Designing a minibinder against a NO VEIN C-terminal domain-containing protein

Our target was a NO VEIN C-terminal domain-containing protein from Betaproteobacteria, possibly one domain of a longer chain.

Target sequence: MIALSPGIAYGCFNLLRLADEHPMPFQQLRSELPRQGGMEVGRLLEVAQELHWLRANDCGIAVLTPAGARLLGIDLDYLKLRQALLDYVETIRPPWIKNAIDGRLKVLSFSPTEVAQSLIEAELARGYENDVVHFWDRLAAIARGLRNAELGEIGREGERLTLAFERERTGREPKWRSVESNSDGYDVLSVASASDLQQLPIEVKASRMGMRGTFHLTRNEWDATELMPLHQFHLWDLSKNGSPTLAVVSRPEVGEHVSLDVGEGQWGEVVIPFATFAPLFERTVGHGARLGCADSH

Starting binder, an 87-residue minibinder with three helices: SDDDEDDEELLEEYEEQFEKLDEEFEEIIKEKDKDEAIEELDELLEEILKLFQEVRNEGNPKLYELMFDIQDFYYAAEAYRNMLKRQ

Modelled complex:
């Protein structure tokens, strides 16, 4: 992962200026200008390309993209750095961006030191001027969009794993209800067994944090289970790449943790750690969980 | 250090500390007394943040994946503690 330090950012600015003023082949930039502002030009070229500021045309000449030209056209360095930080966030989607939902203090505290230094040099770490506040509001909006997209991707990965697990268990194709309709209160419809076709609704929860993670259960999701006697939860631990593990958790087992909200009368959402059901992962992790890979079907 | 072996040893040392905090979290969620669990979670959150800052202060990009895993754990533990407080 790139950390957009002040040195890398300013090195890129100088590289863009050079490429704009002196069109030359991309390979010539790499070989004849070994360092820019103390940074290797090869590294700066990689960053400028990844952030879509610079590209090679059909003749191999380094040319600015529209984003690179816009960046270079900003007069003041601290304003250039603000725009570079926005381009970085939108392109790289750094893990620290989620902190922007909670405000600038958390971003400064939880970002890499090099990134925090870039924010300081962009004159964003302090002050209440409208442009400063607007920058942080924009980061928060980006962070909310990225969080929603990431949660959607993790959820779909878990649903695909459940479909594969249920297909193997029953020998039948389960129905992907969350793709067809979000109003059902569950994600997958299976059957009780290969020989018992009674409907088995499944709610799927997944986490890339595994046992360190939590899942959220809304009141609507919980209430929907009251009319579904076979309902179960599939909890997918996705923390180990290529080695997903599954806990199959019954409604009564989850219900032991829902009653914790009685203090406010009517709860809207609960947070339950995956580790709450750790023994069930040990019992249900068999060979079926490894069949999330395509090779086994 | 420029040596990949030094970085890998450092990573393993921090991962071991992270695993101890994970074990502590697992023990806390078994606690039946809500007020006791909240108190223990407050202490755990301080320990997680301390570990995060130690890893961050290394300034080593090879540790960034671990650093963000620790951050995510902080948020998960905090969400659970806040849920208990709302009861």
């Amino acid at each position: 992962m790139i950390a957009l330090s002040p040195g890398i950012a300013y090195g890129c600015f100088n590289l863009l200026r050079l490429a704009d003023e002196h069109p030359m082949p991309f390979q010539q930039l790499r070989s004849e200008l070994p360092r820019q502002g103390g940074m290797e030009v090869g590294r700066l070229l990689e960053v400028a390309q990844e952030l879509h500021w610079l590209r090679a045309n059909d003749c191999g000449i380094a040319v600015l993209t529209p984003a690179g030209a816009r960046l270079l056209g900003i007069d003041l360095d601290y304003l250039k750095l603000r725009q570079a930080l926005l381009d970085y966030v939108e392109t790289i989607r750094p893990p620290w961006i989620k902190n922007a939902i909670d405000g600038r203090l958390k971003v400064l505290s939880f970002s890499p030191t090099e990134v925090a230094q870039s924010l300081i040099e962009a004159e964003l770490a302090r002050g209440y001027e409208n442009d400063v506040v607007h920058f942080w509001d924009r980061l928060a909006a980006i962070a909310r969009g990225l969080r929603n997209a990431e949660l959607g991707e993790i959820g779909r990965e878990g649903e695909r794993l459940t479909l594969a697990f249920e297909r193997e268990r029953t020998g039948r194709e389960p129905k992907w209800r969350s793709v067809e309709s979000n109003s059902d209160g569950y994600d997958v419809l299976s059957v009780a067994s290969a020989s018992d076709l009674q409907q088995l609704p499944i709610e799927v929860k997944a986490s890339r944090m595994g046992m360190r993670g939590t899942f959220h259960l809304t009141r609507n999701e919980w209430d929907a289970t009251e009319l579904m006697p076979l309902h179960q939860f599939h909890l997918w631990d996705l923390s180990k790449n290529g080695s997903p593990t599954l806990a199959v958790v019954s409604r009564p087992e989850v219900g032991e943790h829902v009653s914790l909200d009685v203090g406010e009368g009517q709860w809207g959402e609960v947070v339950i750690p995956f580790a709450t059901f750790a023994p069930l992962f040990e019992r249900t992790v068999g060979h079926g969980a490894r069949l999330g890979c395509a090779d086994s079907h | 250090s420029d040596d990949d072996e030094d970085d890998e040893e450092l990573l393993e040392e921090y991962e071991e500390q992270f695993e101890k905090l994970d074990e502590e979290f697992e023990e806390i969620i078994k606690e039946k007394d809500k007020d006791e669990a909240i108190e223990e979670l407050d202490e755990l959150l301080e320990e997680i943040l301390k570990l995060f800052q130690e890893v961050r202060n290394e300034g080593n990009p090879k540790l960034y994946e671990l650093m963000f895993d620790i951050q995510d754990f902080y948020y998960a533990a905090e969400a659970y503690r806040n849920m208990l407080k709302r009861q």

The site ran from a largely hydrophobic patch around the target's W96, F110 and P112, bordered by K98, N99 and K106, across R212 to a stretch around P273. We had no binding measurements: every structure and effect here came from computational prediction. Each design was compared with the template, meaning the best binder up to that point, and all edits were to the binder.

1. With L49Y in helix 2 and M83L in helix 3, predicted affinity was lower. Y49 rested on the target's F110, as the leucine had, and added a hydrogen bond to the backbone of S109. But the shorter, branched L83 only grazed V271, where methionine had packed, and the binder's F25 lost the target's P273. That lost packing may have outweighed the new bond.

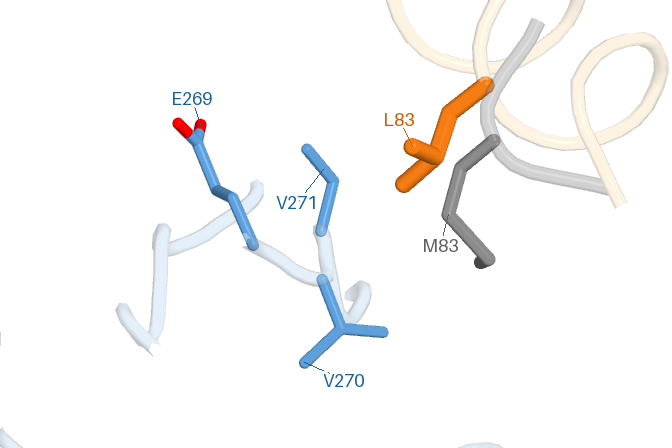
M83L near the target's E269, V270 and V271, with the old side chain gray, the new one orange and target residues blue, as in all close-ups. Only one of the repeated predictions is pictured each time, with dashes for its possible hydrogen bonds; the discussion ignores those that don't recur across predictions.

2. R56K, in helix 2, gave a much lower predicted affinity. The arginine had hydrogen-bonded to the target's backbone at L108 and S111, and with lysine the binder could not be placed reliably. Both are positive, so charge was evidently not enough. A broad guanidinium group can probably bridge backbone carbonyls in a way that lysine's amine cannot.

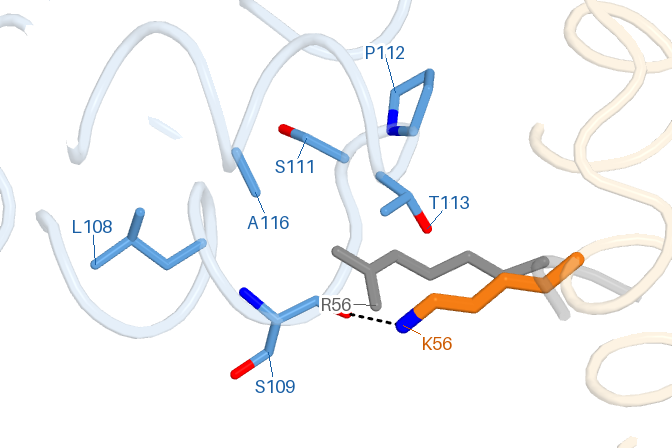
R56K with the target's L108, S109, S111, P112, T113 and A116.

3. For Y75F, in helix 3, predicted affinity was higher, and this became the template. Removing the hydroxyl cost a hydrogen bond and packing with the target's N99, but the ring stayed on K106 and reached F110. The pose shifted: the binder's A76 met R212, while its F25 and I29 left P273 and its Y74 left F110. The plainer ring perhaps let the helix settle more comfortably.

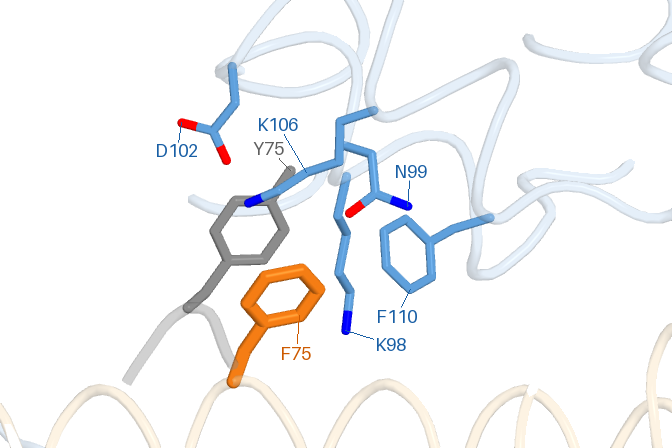
Y75F among the target's K98, N99, D102, K106 and F110.

4. Q71I and F73E, both in helix 3, sent predicted affinity far lower. Q71 had hydrogen-bonded to the target's N99 and leaned on F110, and F73 had lain against R212. No dependable pose remained. A branched isoleucine may have crowded the interface, or glutamate may have been a poor substitute for a ring against arginine; we could not separate the two.

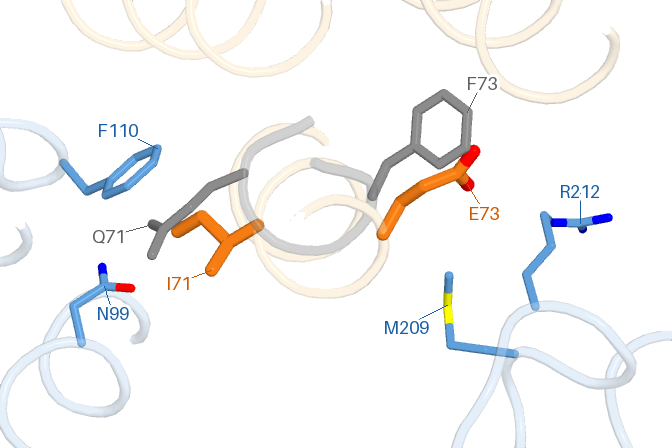
Q71I and F73E with the target's N99, F110, M209 and R212.

5. We then came to P61E and M83F, at opposite ends of helix 3, and predicted affinity was higher. Proline had made no lasting contact, whereas E61 formed a salt bridge with the target's R43. M83, by now only brushing P273 and T276, gave way to a ring that packed on V270 and V271. The binder's F25 and I29 regained P273, though its A76 left R212. Either new contact could have helped, and both edits entered the template.

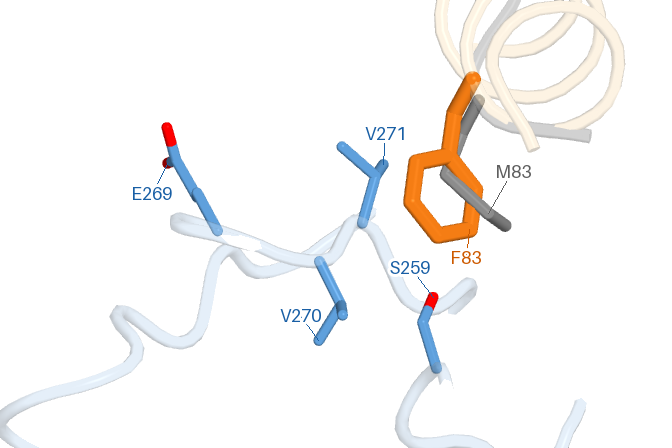
M83F near the target's S259, E269, V270 and V271, with the old binder laid onto the new pose.

6. The pair D22E, in helix 1, and Y64F, in helix 3, lowered predicted affinity. E22 kept the aspartate's salt bridge to the target's R212 but lost its packing there. F64 stayed on P112 and touched A3, yet had no hydroxyl to bond with E114. That missing hydrogen bond was a plausible cause, though the longer acid might also have contributed.

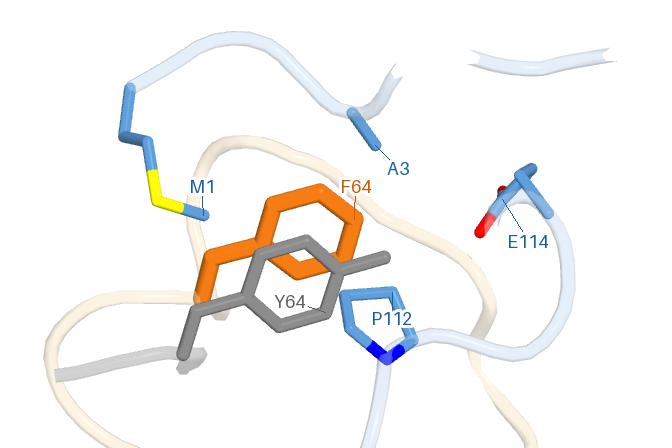
Y64F with the target's M1, A3, P112 and E114.

7. Combining D22S with L49Y left predicted affinity essentially unchanged, so the template stayed. S22 still packed on the target's R212, with a hydrogen bond replacing the salt bridge, and the binder's E19 took over the charge pairing. Y49 again lay on F110 and bonded to the S109 backbone. Its tolerance here hinted that M83L had been the costly edit in design 1, although the templates differed.

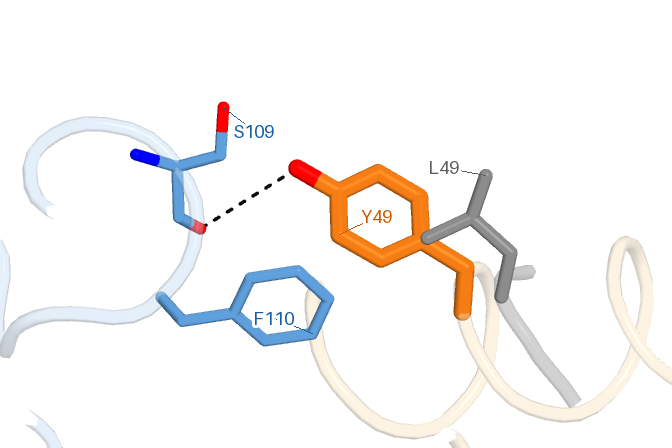
L49Y beside the target's S109 and F110.

8. After F18Q, in helix 1, and F75E, predicted affinity was about the same. Q18 kept the ring's contact with the target's R212 and added a hydrogen bond. E75 exchanged packing on K106 and F110 for a salt bridge to K106, while the binder's F68 lost M1. Polar gains seemed to offset lost packing, as might be expected beside long, charged side chains. Neither edit was kept.

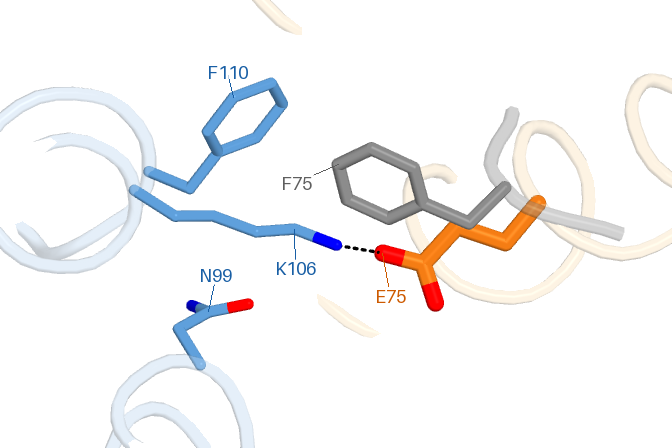
F75E with the target's N99, K106 and F110.

9. L49Q, together with Q87F at the binder's C-terminus, made predicted affinity much lower. Glutamine at 49 lost the hold on the target's F110 that both leucine and tyrosine had provided. F87 packed on S259, in place of the glutamine's hydrogen bond to it. I suspected position 49, since a polar amide is a poor cover for an aromatic ring, but neither edit was tested alone.

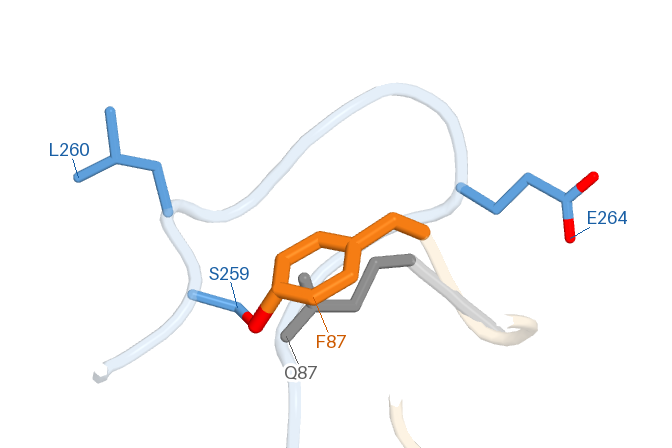
Q87F near the target's S259, L260 and E264.

10. With R56H and F83M, predicted affinity was far lower. R56 had held the target's L108 and S111 backbone, and F83 had covered V270 and V271; now the whole pose was uncertain. Methionine at 83 had been workable in earlier templates, which pointed toward the histidine. It probably lacked the reach and bonding geometry of arginine.

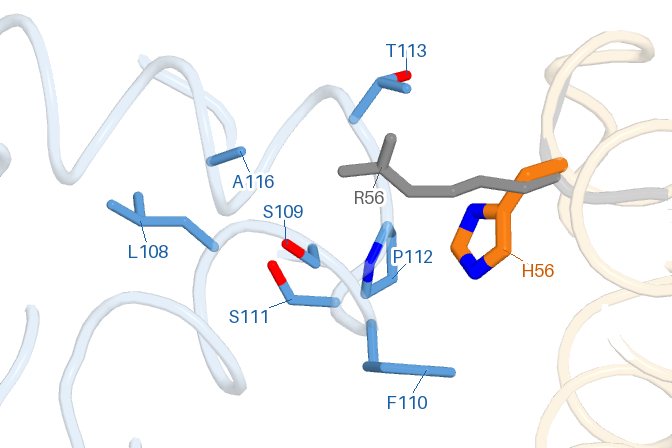
R56H with the target's L108 through T113 and A116, the variant laid onto the earlier design's pose.

11. At the C-terminus, R86K and Q87R made no appreciable difference to predicted affinity, and were not retained. Neither residue at 86 engaged the target steadily. R87 traded a hydrogen bond to the target's S259 for packing and a salt bridge with D261. An exposed charge pair on a flexible tail presumably added little.

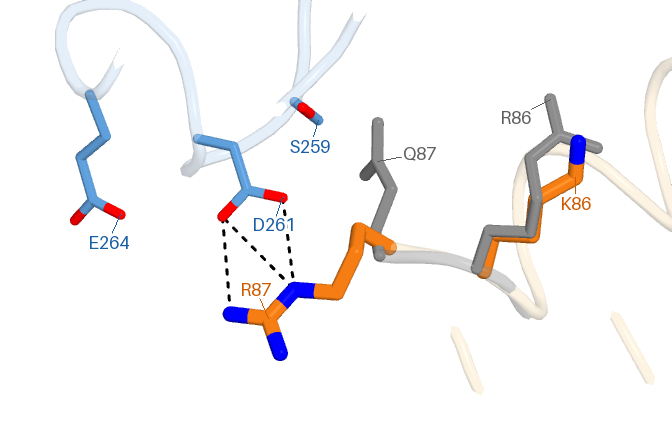
Q87R and R86K near the target's S259, D261 and E264.

12. Predicted affinity for K34R, in helix 2, with L63Y, in helix 3, was level with the template's. Neither position had a persistent contact with the target before or after, which likely explained the indifference. We kept the template.

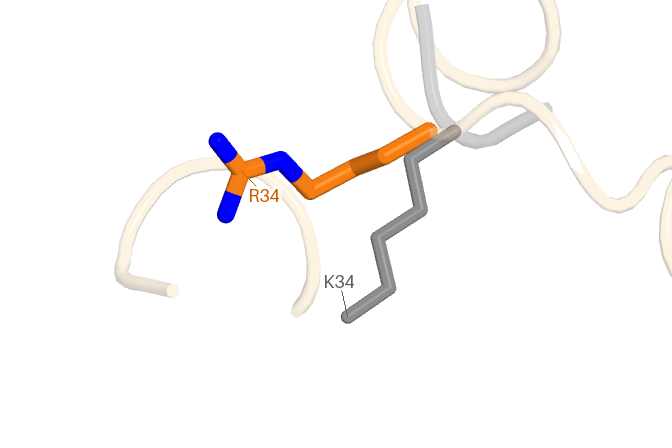
K34R, with no target residue near enough to be drawn.

13. Two alanine edits, L45A in helix 2 and Q71A, gave higher predicted affinity, and both joined the template. Position 45 had no regular target contact either way. A71 gave up the hydrogen bond to the target's N99 and scarcely met F110. Elsewhere, the binder's F25 moved from P273 to R212, its A76 reached R212 and its Y80 gained A275, while its F18 and D22 stopped packing on R212. The edited residues' own contacts did not explain the gain; smaller side chains may have let the helices reseat.

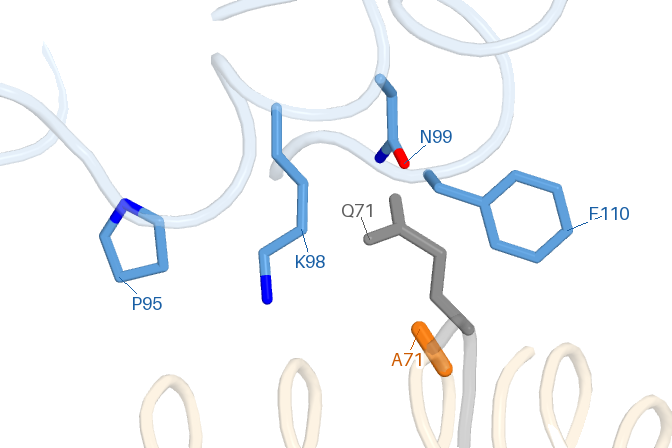
Q71A among the target's P95, K98, N99 and F110.

14. When I29R, in helix 1, was paired with F83I, predicted affinity fell much lower. In this template I29 sat on the target's A275, and F83 lay against H257, I272 and P273. The edited binder had no trustworthy pose. Putting a charge against a small nonpolar residue, or swapping a broad ring for a shorter branched chain, could each have unseated this end of the interface.

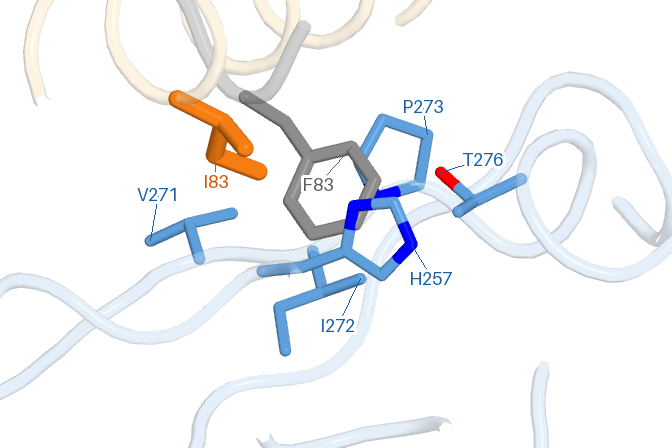
F83I with the target's H257, V271, I272, P273 and T276.

15. F68Y and D69E, in helix 3, barely moved predicted affinity. Y68 kept the phenylalanine's packing on the target's P95, W96 and P112 but lost M1, and neither acid at 69 made a sustained contact. The ring appeared to do the work, with the hydroxyl finding no partner, and the template stood.

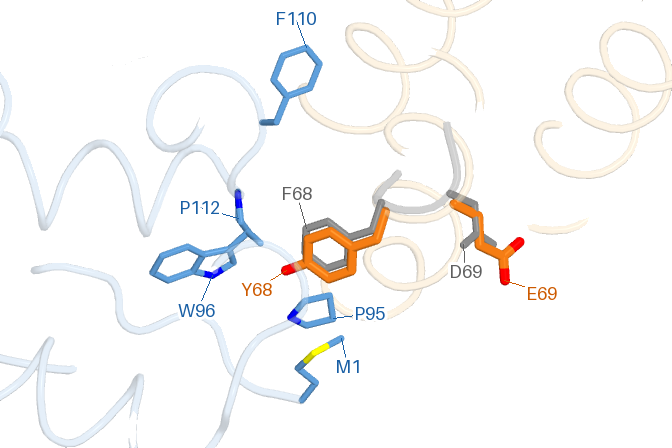
F68Y and D69E with the target's M1, P95, W96, F110 and P112.

The best binder overall was design 13, carrying L45A, P61E, Q71A, Y75F and M83F. Its interface was modelled with confidence, and its predicted affinity was much higher than that of the starting binder.

Final sequence: SDDDEDDEELLEEYEEQFEKLDEEFEEIIKEKDKDEAIEELDELAEEILKLFQEVRNEGNEKLYELMFDIADFYFAAEAYRNFLKRQ

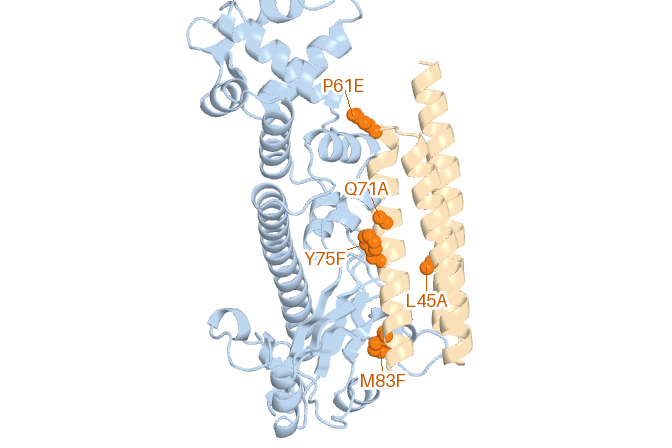
The final complex, with the target pale blue, the binder pale orange and side chains that differ from the start as orange spheres.

So what did this target want? Above all, the predictions favored arginine at binder position 56, bonded to the target's L108 and S111 backbone. Around it they favored hydrophobic cover: the binder's L49, F52, Y74 and F75 on the target's F110, and its Y64, M67 and F68 on P112, with the ring at 68 also reaching W96. Phenylalanine beat tyrosine at 75, whereas at 64 the preferred designs kept tyrosine and its bond to the target's E114.

Farther along, the favored binder surrounded the target's R212 with F25, F73, A76 and an acidic D22, and covered the region of P273 and A275 with I29, Y80 and F83. Its E61 and D72 paired with the target's R43 and K98. Alanine at 45 and 71 was favored as a pair, as were E61 and F83.

The clearest thing to avoid was replacing R56, even with lysine. From paired edits, and so less certainly, the predictions also argued against glutamine at 49, isoleucine at 71, glutamate at 73, arginine at 29, and leucine or isoleucine at 83. Edits away from the interface, or an extra salt bridge on the tail, brought no predicted benefit by themselves.